User: This viral metalloprotease offers a nanobody a mixed surface, with oily patches beside charged groups and exposed backbone. How can a binder cover the former while satisfying the latter?

Target: MPDHLKSKLFDSGMKLYVGKRADETPGWAEHAKATGAKSTDKIADGREIGSLSFYMGSRNEIFISVHHPGGSVNVYVHEMGHAVDYQIIGDGRLVSNDPDWIKLHTDHILNNPLINSYYRGGPSGKNAASGRKELFAEGFAIYNKHGIIGLRGFVGSREVADMMVAVWKRYGVVQ

Starting nanobody: QVQLVESGGGLVQPGRSLRLSCAASGYNFEYDPMAWYRQAPGKQRELVASIFLDITTVYADSVKGRFTISRDNGKNTVYLQMNSLKPEDTAVYYCNVGEGRYWGQGTQVTVSS

In silico complex, binder last:
Amino acid sequence: MPDHLKSKLFDSGMKLYVGKRADETPGWAEHAKATGAKSTDKIADGREIGSLSFYMGSRNEIFISVHHPGGSVNVYVHEMGHAVDYQIIGDGRLVSNDPDWIKLHTDHILNNPLINSYYRGGPSGKNAASGRKELFAEGFAIYNKHGIIGLRGFVGSREVADMMVAVWKRYGVVQ
Amino acid sequence: QVQLVESGGGLVQPGRSLRLSCAASGYNFEYDPMAWYRQAPGKQRELVASIFLDITTVYADSVKGRFTISRDNGKNTVYLQMNSLKPEDTAVYYCNVGEGRYWGQGTQVTVSS
């Protein structure tokens, strides 16, 4: 992960909570108060809320459940990707809402059966905005670990990977 | 400038349905919780429903099974579908984002025969 992004996230005061489960971390009580979350309730793909890893923008907090790392190549960098998506522009706009990101997702990801439904539409497979955010976060994790070769493998297209990198370069997400 | 605009309130008969909308502008809240509250005259404001990402959806016990919160992140809009309305649902309904930081002006819902 680029040093300027590490510094930017650190300087933002971002909190990182790590536990076996998110619901066992010191940050959980305030999260549950803020959202009404019950840790044993399930999301659309059957996982318990308290076992997830996630980023909450309003509190600038990452929660990591090491007991359930999921399918990400690096759950820490994946969640940091959400923080970058939320913070890098600085005015509340998301990089994952850039018109070119929306277009690449709509044209090449959303209806592509070779892409895991999580990156098409989030846990339900049906929420395009969630899919765009998850594509951003996991694409960021893969690119940081494996570079452009990994990203091309992830999306199955040199052209789509190049489009993703072009958007990221525009906002300083990558160099 | 952050603005929240509620719409969809009105007068309806018991058993009918309404759909409330709250459009947020001037800021993107896709990584934030969004919620509906209500306040009847002489009563405290109470949480009706909240939604956070694809992760958390919460309902007050009095509305479970009748009300559904949802959001359209492309429109930065949160909805409250209110089915099987009862006279006790009569209140001003407010949307809230940013954990109490931003509030709408409210929309009146009146359920009466």

Advisor: It needs to match both shape and polarity. Every structure and binding effect here is a computational judgment, not a measurement. Numbering is sequential along each chain, not by antibody convention; edited residues are the binder's, and the residues they touch are the target's.

User: In CDR1, Tyr31 packs against Tyr55, Tyr86, Leu94 and Lys133, and hydrogen-bonds to His82, Asp85 and, backbone to backbone, Gly57. Does tyrosine 31 to lysine leave the target more firmly bound?

Advisor: No, far less firmly, by prediction, with no reliable pose. Lysine probably cannot replace the ring and hydroxyl.

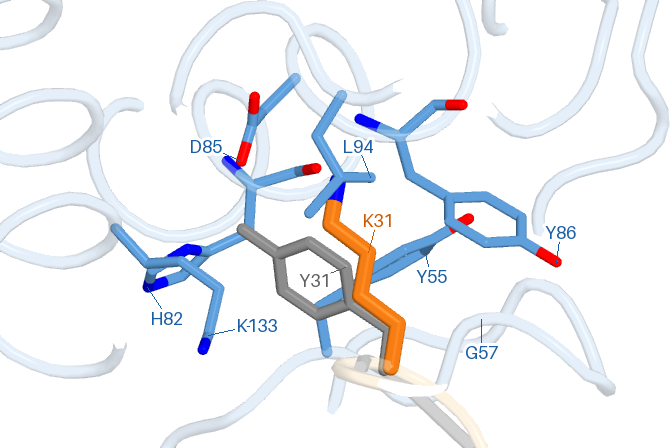
Tyrosine 31 to lysine overlaid near His82 and Asp85, with the old side chain gray, the new orange and target residues blue. Dashes in these pictures mark polar contacts in a single prediction; the discussion ignores those that don't recur across predictions.

User: Asn28 rests against Gly92 and Leu94. Following asparagine 28 to aspartate, how does binding compare?

Advisor: It is predicted to be much worse, with no convincing placement. A charge may be unwelcome beside leucine and backbone.

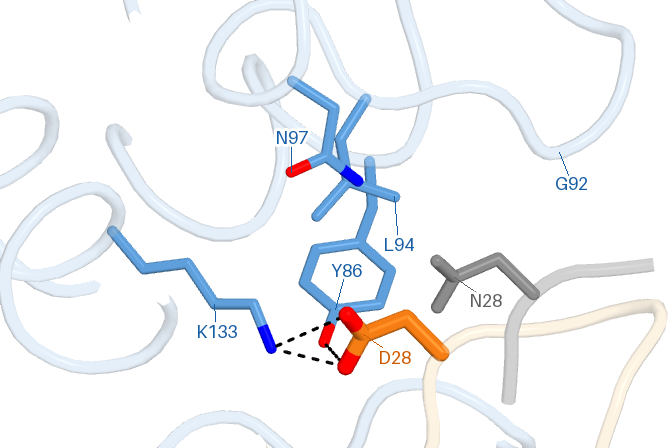
Asparagine 28 to aspartate near Gly92 and Leu94.

User: Tyr27 grazes Tyr86. In CDR2, Phe52 contacts His31, Thr35, Phe54 and Met56, while Asp54 touches Pro123 and hydrogen-bonds to Ser130. Do tyrosine 27 to histidine, phenylalanine 52 to serine and aspartate 54 to valine together cost anything?

Advisor: Yes, a large predicted loss, and docking is uncertain. Lost aromatic packing or hydrogen bonding could contribute.

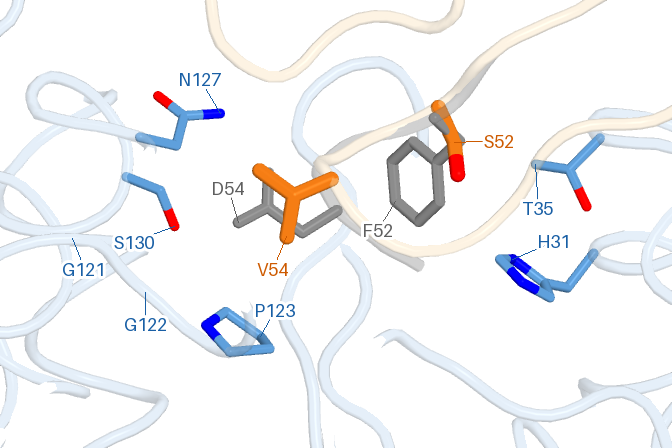
Phenylalanine 52 to serine and aspartate 54 to valine overlaid near Thr35 and Ser130.

User: Rate tyrosine 27 to phenylalanine, beside Tyr86, with tyrosine 31 to aspartate, by His82 and Asp85.

Advisor: Most likely strongly negative for predicted affinity, with no dependable pose. The new aspartate might repel the target's Asp85.

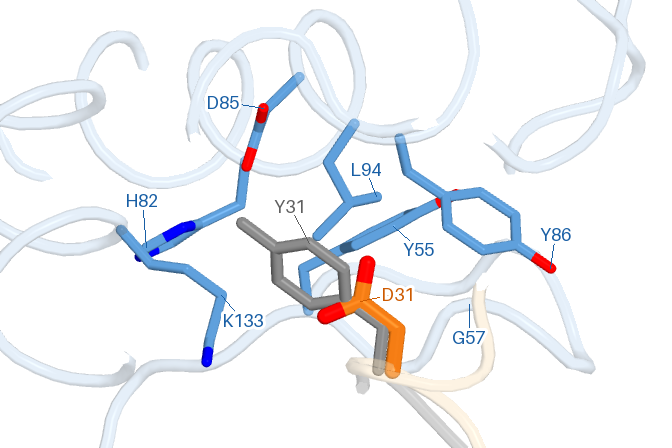
Tyrosine 31 to aspartate overlaid near His82 and Asp85.

User: Val58 lies against Gly36. Does valine 58 to isoleucine, with tyrosine 27 to arginine and tyrosine 31 to glutamate, tighten binding?

Advisor: No, the predicted hold is far weaker and its geometry unsettled. Losing Tyr31 is a plausible cause, though not isolated.

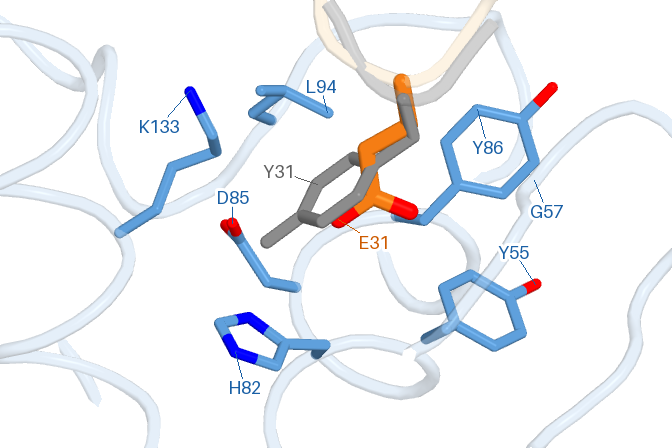
Tyrosine 31 to glutamate overlaid near Tyr55 and Asp85.

User: After valine 58 to asparagine alone, at that Gly36 contact, how does the binder compare?

Advisor: It is predicted to bind better and becomes the running best. Asn58 still touches Gly36, and an amide may suit that loop's polar backbone. Elsewhere, binder Tyr27 packs against Tyr86 and Asp91, Asn28 gains a backbone hydrogen bond with Gly92, and Pro33 leaves Thr35.

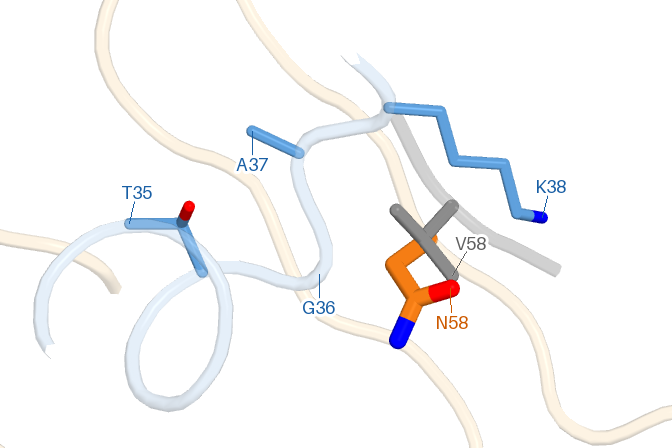
Valine 58 to asparagine near Thr35 and Gly36.

User: With Asn58 carried forward, is there a price for aspartate 54 to glutamate, at Pro123 and Ser130?

Advisor: Yes, a steep predicted one, with no trustworthy pose. The charge is unchanged, so the extra length may spoil the fit.

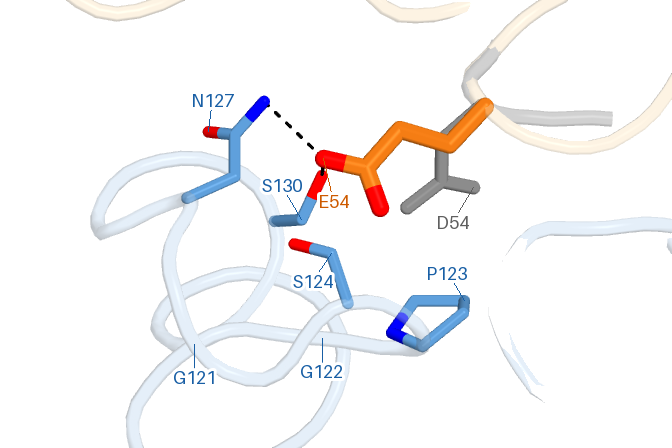
Aspartate 54 to glutamate near Pro123 and Ser130.

User: Leu53 only brushes Tyr55 and Lys133. Is leucine 53 to alanine positive, negative or null?

Advisor: Most likely very negative for predicted affinity, and placement is uncertain. Such faint contacts do not explain this.

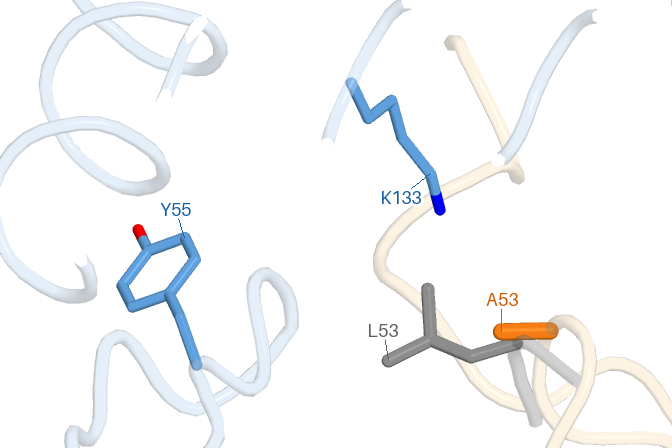
Leucine 53 to alanine near Tyr55 and Lys133.

User: I'm curious whether tyrosine 31 to tryptophan, by His82, with aspartate 54 to asparagine, by Ser130, gives a firmer hold.

Advisor: No, the modelled hold is less firm. The binder shifts: Trp31 moves to Ile49 and Phe54, and Asn54 hydrogen-bonds to Ala44's backbone. The larger ring may not fit tyrosine's site.

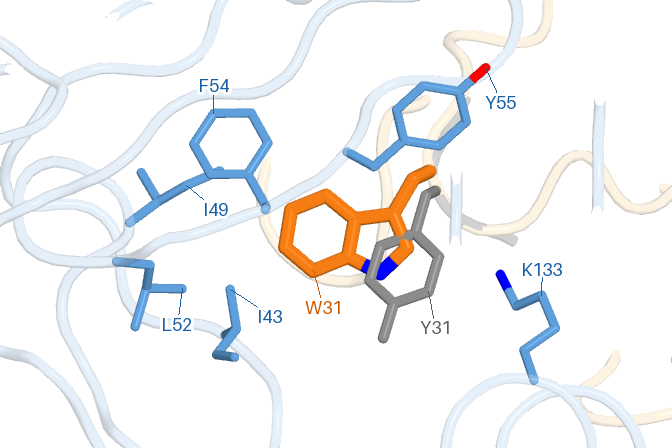
Tyrosine 31 to tryptophan in the new pose near Ile49 and Phe54, with the old binder overlaid.

User: Ile55 sits against Ile49, Leu52 and Phe54. How does isoleucine 55 to valine, with tyrosine 31 to phenylalanine by Asp85, compare?

Advisor: Far worse in prediction, without a credible pose. The missing hydroxyl, reduced hydrophobic bulk or both could be responsible.

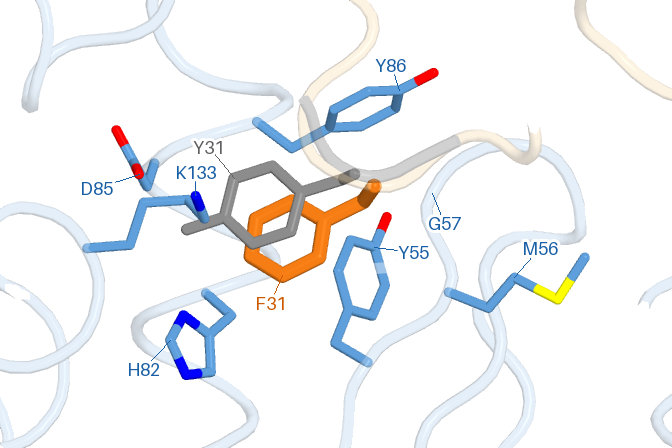
Tyrosine 31 to phenylalanine overlaid near His82 and Asp85.

User: At the His82, Met56 and Ser130 contacts respectively, do tyrosine 31 to glutamine, phenylalanine 52 to isoleucine and aspartate 54 to serine cost binding?

Advisor: Yes, predicted binding falls sharply, and docking is unresolved. Removing two rings probably sacrifices packing.

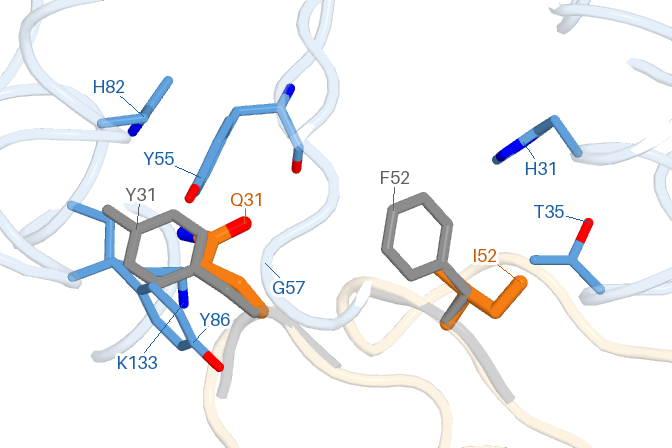
Tyrosine 31 to glutamine and phenylalanine 52 to isoleucine overlaid near His82 and Thr35.

User: Asp32 hydrogen-bonds to Tyr86 and Ser58's backbone. Rate aspartate 32 to glutamate with leucine 53 to valine, near Tyr55.

Advisor: Most likely strongly negative for computed affinity, with no clear pose. Glutamate may overreach those partners, but either edit could matter.

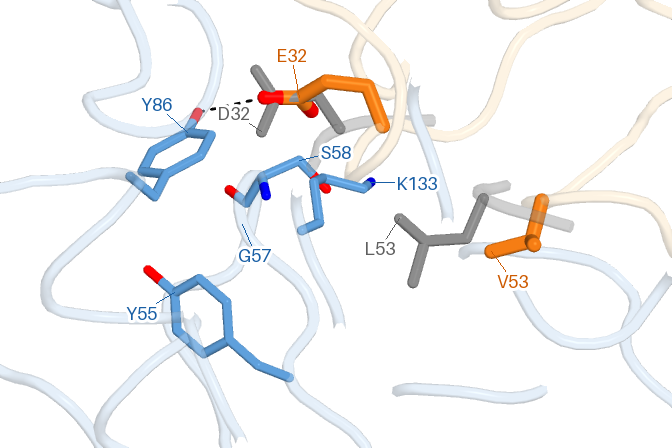
Aspartate 32 to glutamate and leucine 53 to valine near Ser58 and Tyr55.

User: Tyr27 now hydrogen-bonds to Tyr86 and touches Asp91 and Gly92. Does tyrosine 27 to phenylalanine, with tyrosine 31 to glutamate, strengthen binding?

Advisor: No, it is predicted to weaken greatly, leaving placement doubtful. Again, an acid near the target's Asp85 is a suspect.

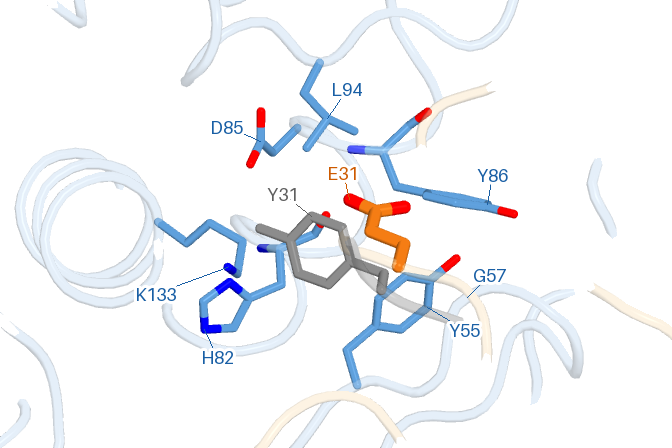
Tyrosine 31 to glutamate overlaid near His82 and Asp85.

User: Glu30 touches Leu94, hydrogen-bonds to Asn97 and forms a salt bridge with Lys133; Thr56 meets Thr35 and Ala37. How do glutamate 30 to tyrosine and threonine 56 to tyrosine fare?

Advisor: Much worse for predicted binding. Tyr30 hydrogen-bonds to Ser130 and packs against Lys133, while Tyr56 reaches His31, Ala37 and Ile49. These gains may not offset losing the salt bridge and binder Phe52's contact with Thr35.

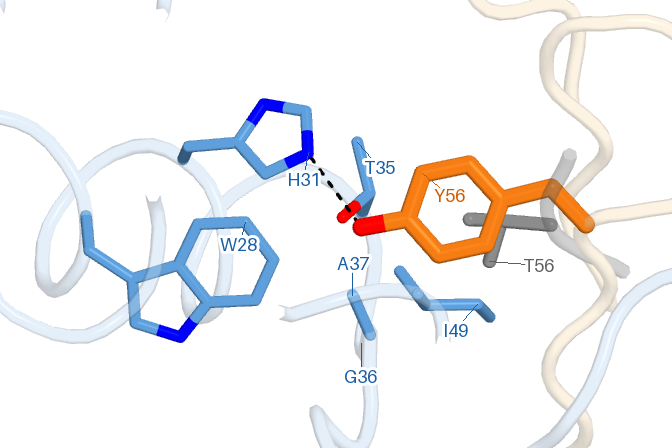
Threonine 56 to tyrosine near His31, Ala37 and Ile49.

User: Does aspartate 32 to asparagine, by Ser58, with threonine 56 to phenylalanine, by Ala37, cost anything?

Advisor: Yes, heavily, in the prediction, and no reliable pose emerges. Altered hydrogen bonding or a crowding ring could explain it.

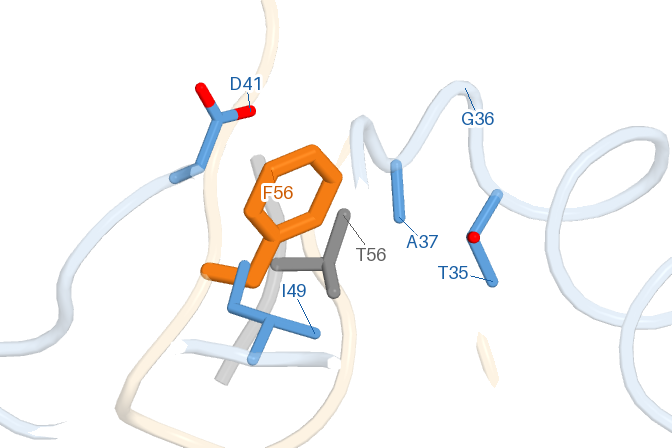
Threonine 56 to phenylalanine near Thr35 and Ala37.

User: Pro33 touches Met56. Rate proline 33 to leucine with leucine 53 to alanine, near Lys133, and threonine 56 to serine, by Thr35 and Ala37.

Advisor: Most likely positive for predicted affinity, making this the running best. Leu33 packs against Thr35, Ser56 keeps Ala37, and Ala53 grazes Lys133, though binder Ser50 loses its hydrogen bond to Thr35. Ala53 alone fared badly, so its effect apparently depends on its companions.

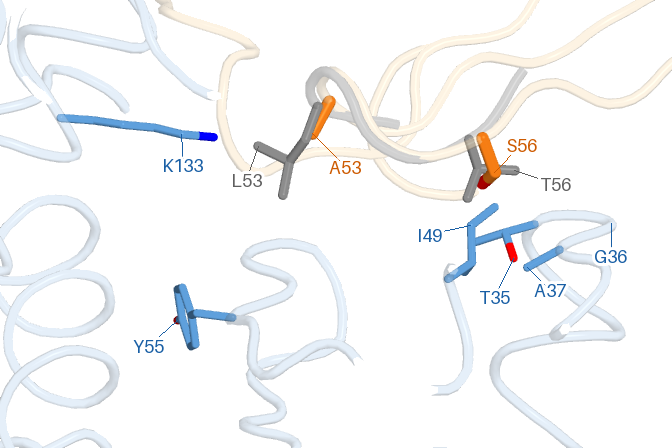
Threonine 56 to serine and leucine 53 to alanine near Ala37 and Lys133.

User: In that design, Tyr27 touches Gly92, while Glu30 contacts Ala129 and pairs with Lys133. Do tyrosine 27 to alanine and glutamate 30 to aspartate bind the target more firmly?

Advisor: Yes, more firmly by prediction, and both carry forward. Ala27 retains Gly92. Asp30 touches Leu94 and trades the salt bridge for a hydrogen bond from its backbone to Lys133, while Leu33's backbone gains one to Ser58. Smaller side chains may let CDR1 settle better.

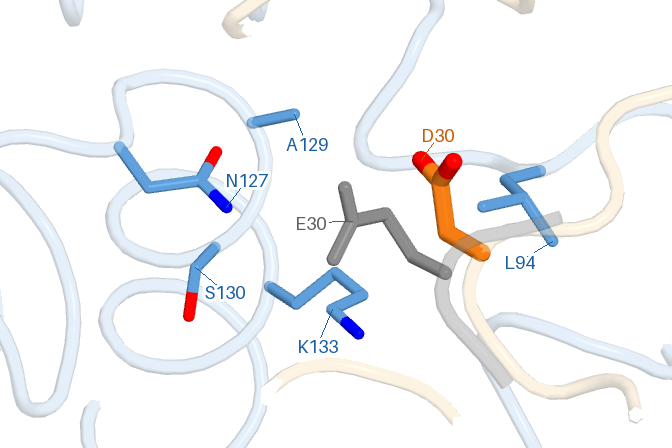
Glutamate 30 to aspartate near Leu94 and Lys133.

User: Following tyrosine 31 to arginine, by Asp85, and aspartate 54 to tyrosine, by Ser130, how does binding compare with the running best?

Advisor: It is predicted to be far worse, with no convincing pose. Both edits probably disrupt closely fitted hydrogen bonds.

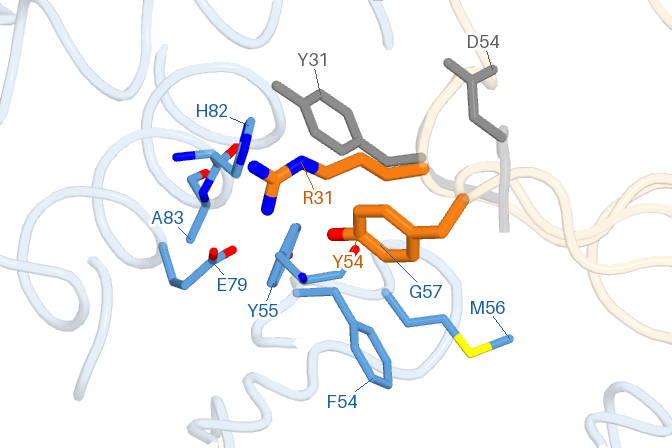
Tyrosine 31 to arginine and aspartate 54 to tyrosine overlaid near Tyr55 and His82.

User: Which design is best overall, and what does this target want?

Advisor: The design with Ala27, Asp30, Leu33, Ala53, Ser56 and Asn58 has a confidently modelled interface and far better predicted binding than the start.

Final nanobody: QVQLVESGGGLVQPGRSLRLSCAASGANFDYDLMAWYRQAPGKQRELVASIFADISTNYADSVKGRFTISRDNGKNTVYLQMNSLKPEDTAVYYCNVGEGRYWGQGTQVTVSS

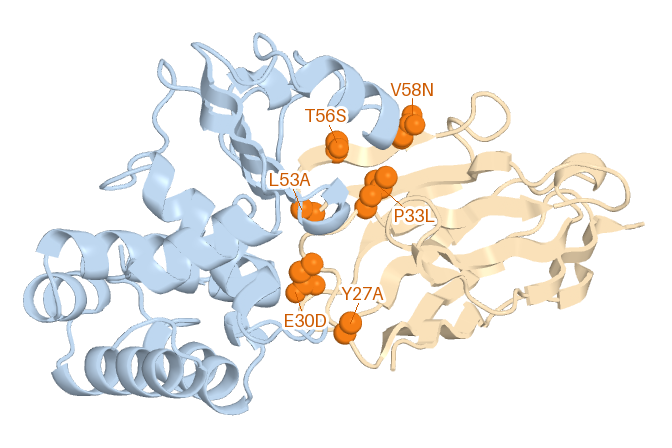
The final complex, with the target pale blue, the binder pale orange and changed side chains as orange spheres.

The predictions favor binder Tyr31 as the anchor, its ring packed and its hydroxyl available to the target's His82 and Asp85. Nearby, they favor neutral Asn28 against target Gly92 and Leu94, and short acidic Asp32 at Ser58 and Tyr86. In CDR2, they favor Asp54 facing target Ser130, with hydrophobic Phe52 and Ile55 covering the patch around target Phe54.

Around that core, they favor a small polar residue at binder position 58 and, in combination, Leu33 with compact side chains at 27, 30, 53 and 56. They disfavor replacing Tyr31, charging position 28, lengthening Asp54 and shrinking Leu53 alone. Rings at 56 also look unfavorable, though that evidence, like the case for Asp32, Phe52 and Ile55, comes only from combined edits.